The target is a DUF2007 domain-containing protein from Actinomycetota, and the sequence used here may be just one domain of it. Its binding site is mostly helical, with a largely nonpolar middle and polar side chains at the edges.

Target sequence: MGILQKFYALISKGPPADPNQPVELIVVSGPSGPMTLATLREAGFNAVGHETYNVLSRTTTDFRILVPRHEVERASELLNTIL

The starting design is a 94-residue minibinder: SRERLKEVLEGFIESLEKLIEKSKREEGPDSPVVKVLKRLLKLARKVLRAKDPRGYIEEAMRYVRKAKAMGIDNKDLNIFLRFFMRLLKRMRNA

All structures and outcomes here come from comparing computed models of the interface, not from measurement.

At the start, the binder meets the target with helices 1 and 4. From helix 1, K18, L19 and K22 gather around the target's P31, while F12 lies against the target's M35. From helix 4, F80 and F83 also touch that methionine, D76 hydrogen bonds to the target's S29 and S32, and R86 and R90 form salt bridges with the target's E42.

Computationally, the mutant carrying N to W at position 78 and F to V at position 80 binds less well than the starting design. The binder's N78 donates a hydrogen bond to the backbone of the target's L83, and F80 covers the target's P31, S32 and M35. The mutant cannot be placed confidently, so its contacts are unknown and either substitution could be responsible. Neither is kept.

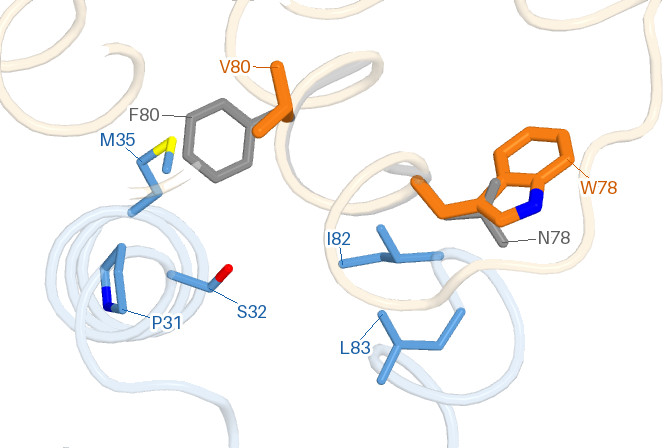
F to V at position 80 and N to W at position 78, with old side chains gray, new ones orange, and target residues including P31, M35 and L83 blue. In every panel, a dashed line is a polar contact in that particular model; a bond that most other predictions lack is treated as absent in the text.

Together, D to E at position 76 and F to H at position 80 make predicted binding much stronger. The binder's E76 keeps the hydrogen bonds to the target's S29 and S32 with a longer reach, while H80 touches only the target's M35. The binder shifts, giving up a few contacts but engaging more of helix 1: V8 meets the target's E42, E14 meets its P34, and S15 hydrogen bonds to its P31 backbone. This reseating may explain the gain, though neither substitution can be credited alone. The mutant becomes the best design so far.

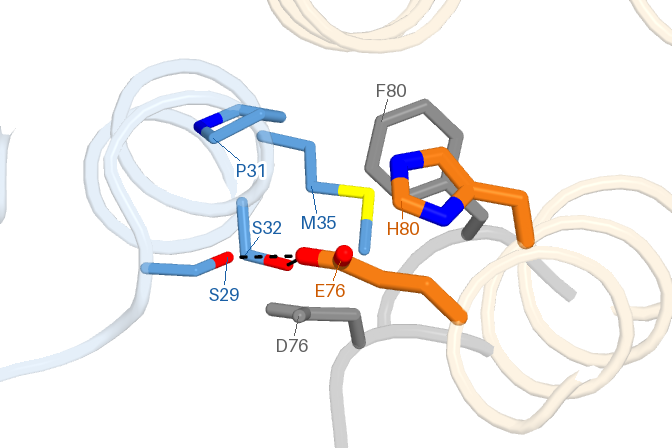
F to H at position 80 and D to E at position 76, beside the target's S29, P31, S32 and M35.

Following F to Y at position 83, the modelled complex shows severely impaired binding. The binder's F83 rests on the target's M35, and with tyrosine no reliable arrangement emerges. Only a hydroxyl has been added, which suggests a snug, nonpolar spot with little room for a polar group. Phenylalanine stays.

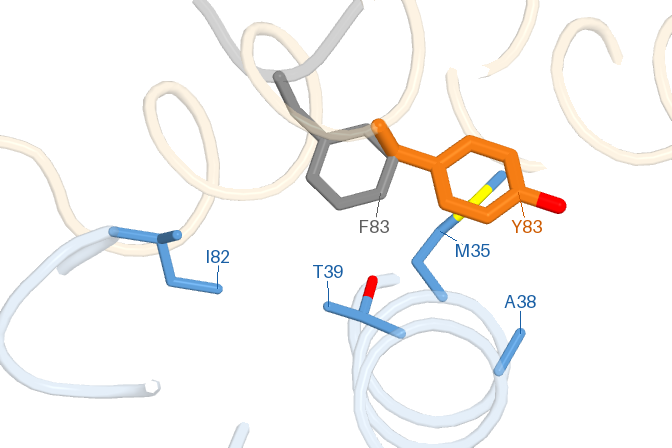
F to Y at position 83, with the target's M35, A38, T39 and I82.

The next mutant combines R to K at position 4, S to E at position 15 and R to Y at position 90, and the computed verdict is strongly destabilizing for binding. Beforehand, the binder's R4 and R90 both engage the target's E42, and S15 hydrogen bonds to the target backbone at P31 and M35. Glutamate plausibly fits badly where a small hydroxyl lies against backbone, and tyrosine cannot keep the salt bridge of R90. With no trustworthy model of the complex, the cause stays open, and all three are dropped.

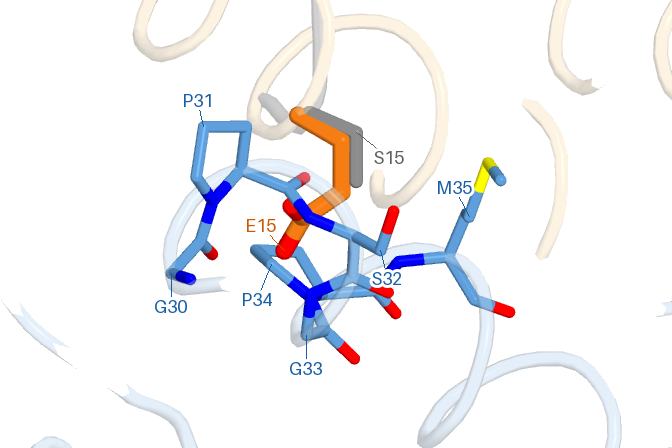
S to E at position 15, laid onto the earlier design's pose, beside target residues G30 through M35.

In the models, the binder carrying K to F at position 22 binds comparably to the best design so far. The lysine touches the target's P31, whereas the phenylalanine lies against the target's T60. One contact seems to be traded for another of similar worth, and the substitution is not adopted.

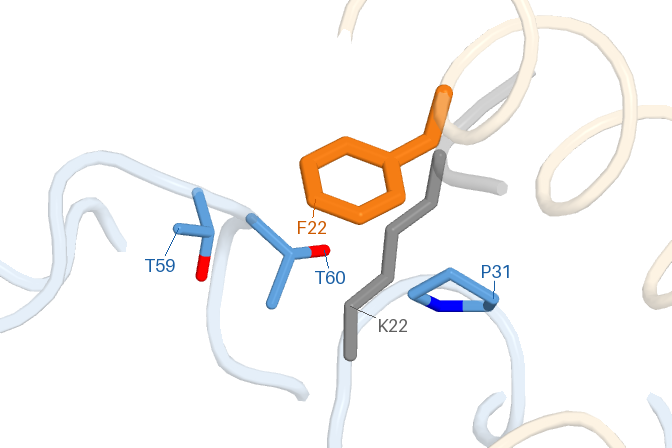
K to F at position 22, with the target's P31, T59 and T60.

K to M at position 18 makes predicted binding stronger. The binder's K18 lies across the target's P31 and P34 and forms a salt bridge with its E51. Methionine gives up that bridge, keeps both prolines and adds the target's G30. Elsewhere, the binder's H80 and R86 gain hydrogen bonds to the target backbone at P31 and I82, respectively. A flexible, uncharged chain probably suits the proline rings better than a charged one does. M18 is carried forward.

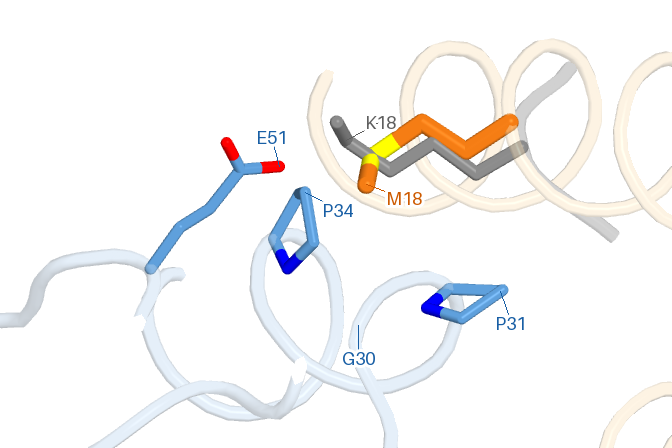
K to M at position 18, with the target's G30, P31, P34 and E51.

After F to L at position 83 and R to H at position 86, the complex shows greatly impaired binding in the prediction. The new leucine touches the target's M35 and L83, and the histidine stays against the target's I82 without arginine's backbone hydrogen bond. Helix 1 gains contacts at L5 and V8 but loses some at E14, S15 and M18. This mutant cannot tell us which substitution is costly, and it is set aside.

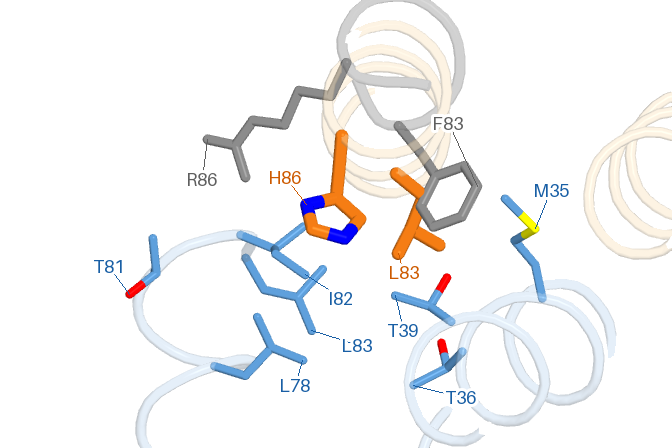
F to L at position 83 and R to H at position 86, with target residues including M35, T39, I82 and L83.

For F to A at position 12 with R to K at position 82, the computed verdict is neutral for binding. Alanine only grazes the target's M35, on which the binder's F12 rests. Lysine brushes the target's I82 and L83, where arginine has no lasting contact. The binder's F83 picks up the target's T39, while H80 and R86 lose their hydrogen bonds to the target backbone. The ring at position 12 appears dispensable here, but the best design so far is unchanged.

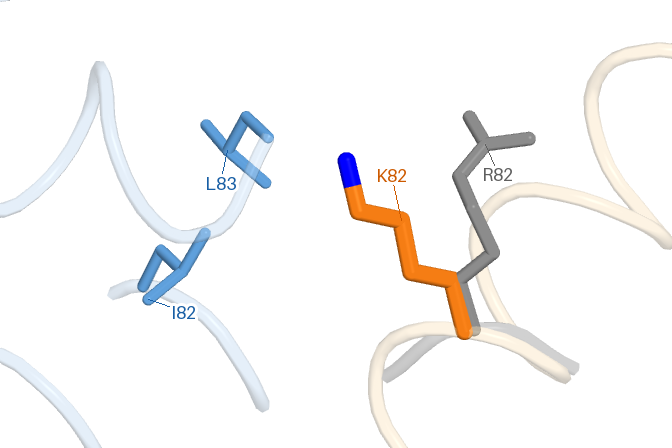
R to K at position 82, with the target's I82 and L83.

Computationally, the binder carrying M to R at position 18 binds less favorably than the best design so far. Arginine keeps the target's P31 and P34 and restores the salt bridge to its E51. However, it misses the target's G30, and the binder's H80 loses its hydrogen bond. Both lysine and arginine make this bridge and both trail methionine, so nonpolar packing seems worth more here than pairing charges. M18 stays.

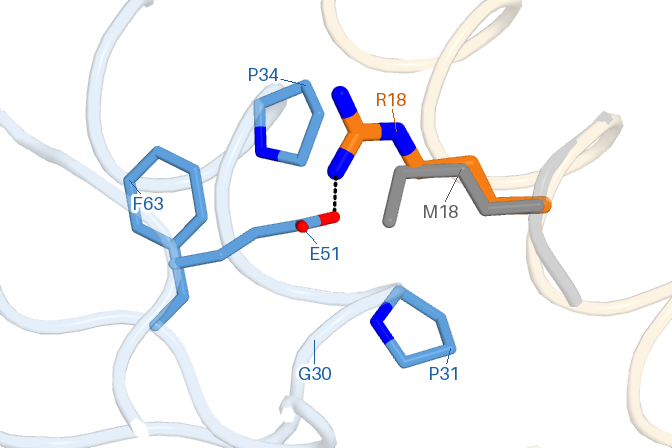
M to R at position 18, with the target's G30, P31, P34, E51 and F63.

On its own, R to K at position 82 makes no appreciable difference to predicted binding. Lysine skims the target's L83, and the binder's R86 loses its hydrogen bond to the target's I82 backbone. That outcome is reasonable for a swap that preserves charge at a loosely engaged position. It is not carried forward.

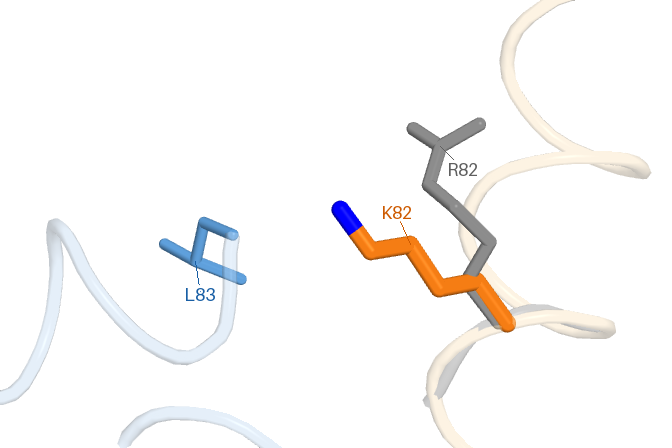
R to K at position 82, beside the target's L83.

Following G to L at position 11, S to T at position 15 and M to K at position 18, modelled binding is sharply impaired. The binder's G11 sits just within reach of the target's P34, M35 and A38, and S15 lies against the target backbone, so extra bulk at either could hold the helices apart. Lysine also undoes the earlier gain at position 18. These remain guesses, since the mutant's placement is uncertain, and it is discarded.

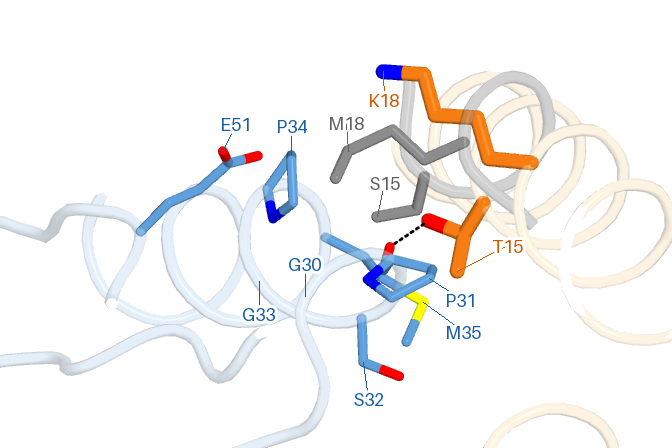
S to T at position 15 and M to K at position 18, with target residues G30 through M35 and E51.

Pairing E to K at position 7 with F to L at position 83 is predicted to be strongly destabilizing for binding. The binder's E7 makes only glancing contact with the target's A38, while F83 sits on its M35. No dependable complex is found, and the pair is rejected. Suspicion falls on the leucine, although the charge reversal could contribute.

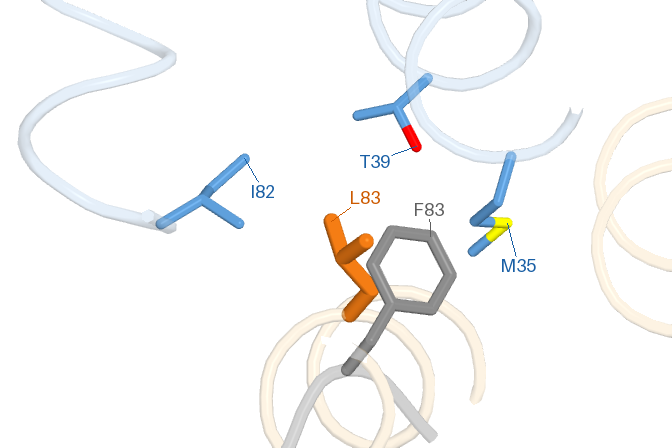
F to L at position 83, with the target's M35, T39 and I82.

The binder carrying only F to L at position 83 is computed to bind far less well than the best design so far. Again it has no convincing placement, and this time leucine alone is enough to cause the loss. Being nonpolar is apparently insufficient: the surface around the target's M35 seems to need the broad, flat ring. F83 is retained.

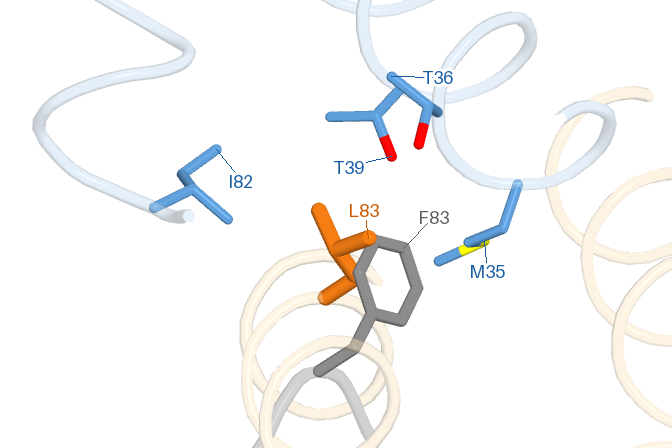
F to L at position 83, with the target's M35, T36, T39 and I82.

R to M at position 4, F to R at position 83 and R to Q at position 90 together make predicted binding much weaker. The binder's M4 still touches the target's E42, but Q90 loses the salt bridge to it. The binder's R83 reaches the target's M35 and hydrogen bonds to its T36, while S15 and H80 stop packing against that methionine. A new hydrogen bond may not repay putting a charge in a nonpolar spot, though the lost bridge could matter too. None is kept.

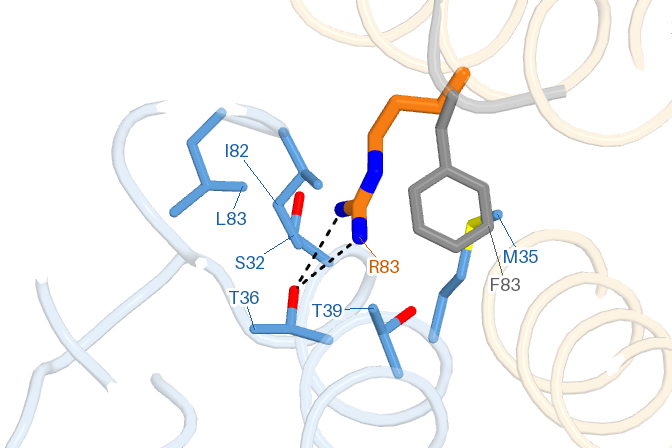
F to R at position 83, with target residues including M35, T36 and T39.

With R to K at position 82 and F to L at position 83, the modelled complex shows badly impaired binding. The binder's R82 has no stable partner to lose, whereas F83 has the target's M35. The mutant's contacts cannot be read reliably, but the single substitutions point to leucine as the cause, with lysine offering no rescue. The pair is dropped.

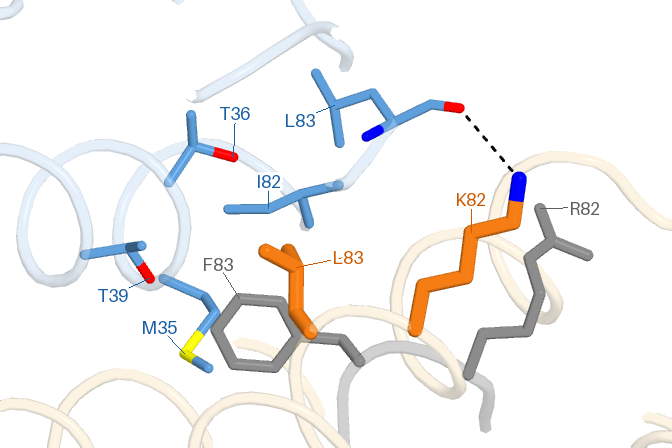
F to L at position 83 and R to K at position 82, with the target's M35, T36, T39, I82 and L83.

For F to Y at position 12, M to V at position 18 and R to A at position 90, the predicted verdict is strongly destabilizing for binding. These positions contact, in turn, the target's M35, its patch of G30, P31 and P34, and its E42. Valine may be too short to span the prolines, and alanine cannot form a salt bridge. No clear complex emerges to apportion the damage, and the best design so far stands.

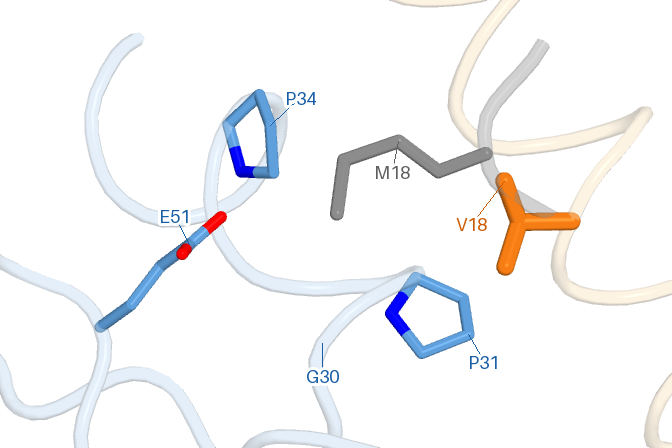
M to V at position 18, with the target's G30, P31, P34 and E51.

Computationally, the binder carrying H to T at position 80 binds less well than the best design so far. Histidine hydrogen bonds to the target's P31 backbone and leans on its M35, whereas threonine scarcely reaches the methionine. Other contacts are both gained and lost. The shorter, branched side chain probably leaves this space underfilled, and H80 stays.

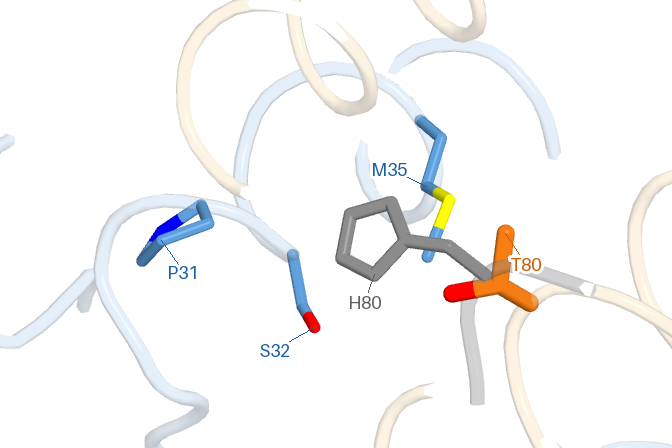
H to T at position 80, with the target's P31, S32 and M35.

R to K at position 62, R to K at position 82 and R to H at position 86 together make predicted binding stronger. Position 62, on helix 3, has no sustained target contact before or after. The binder's K82 now lies against the target's L83 and hydrogen bonds to its backbone, while H86 keeps the packing on the target's I82 without the hydrogen bond. The binder's L5, V8 and I79 add contacts with the target's E42, A38 and L83, respectively, though H80 loses its hydrogen bond. Since K82 alone is neutral, the gain seems to involve at least one of its companions. All three are carried forward.

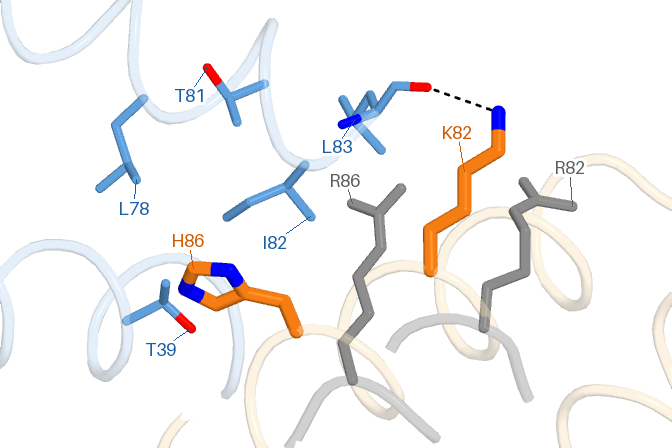
R to H at position 86 and R to K at position 82, with the target's T39, L78, T81, I82 and L83.

Following E to K at position 7, F to A at position 12 and F to L at position 83, the complex shows impaired binding in the prediction. Position 7 still grazes the target's A38, and position 12 still touches its M35. In the best design so far, however, F83 spans the target's M35, T36, T39, I82 and L83, and leucine reaches only the target's M35 and L83. The binder's F84 and L87 move onto the methionine as S15 and H80 lose their packing there. The reduced coverage fits the earlier leucine results, and the mutant is not kept.

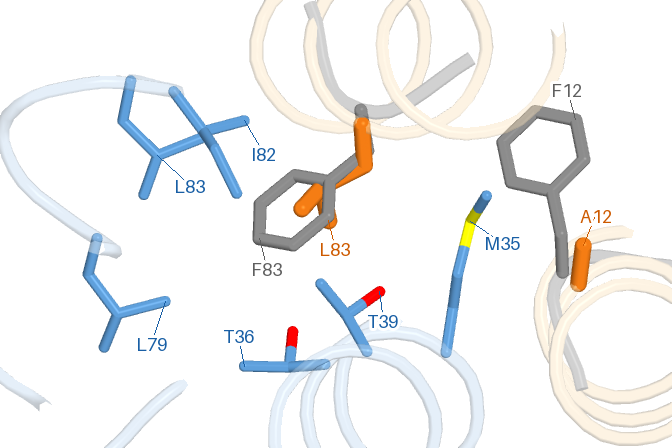
F to L at position 83 and F to A at position 12, with the target's M35, T36, T39, L79, I82 and L83.

The best design overall differs from the start by carrying M18, K62, E76, H80, K82 and H86. It has a confidently modelled interface and is predicted to bind far better than the starting design.

Final sequence: SRERLKEVLEGFIESLEMLIEKSKREEGPDSPVVKVLKRLLKLARKVLRAKDPRGYIEEAMKYVRKAKAMGIDNKELNIHLKFFMHLLKRMRNA

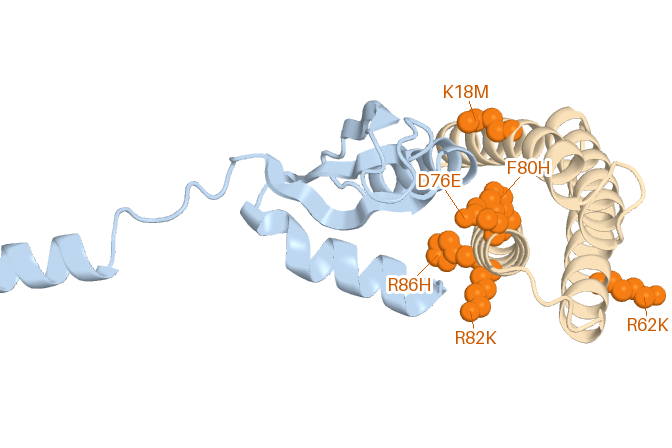
The whole final complex, with the target pale blue, the binder pale orange and the side chains that differ from the start as orange spheres.

The predictions favor a binder that lays two helices around the target's M35. The clearest requirement is phenylalanine at binder position 83, bridging that methionine and the target's T36, T39, I82 and L83. On helix 1, they favor methionine at position 18 over the target's prolines, and probably small residues at positions 11 and 15, although those two are changed only in combinations. On helix 4, glutamate at position 76 and histidine at position 80 are favored as a pair, near the target's S29 and S32. The binder's K82 and H86, introduced along with K62, cover the target's L83 and I82, while R4 and R90 engage the target's E42. Positions 12 and 22 appear more forgiving.

The models argue against leucine or tyrosine at binder position 83, and probably arginine too. They also disfavor threonine at position 80, and trading the nonpolar packing at position 18 for a salt bridge to the target's E51.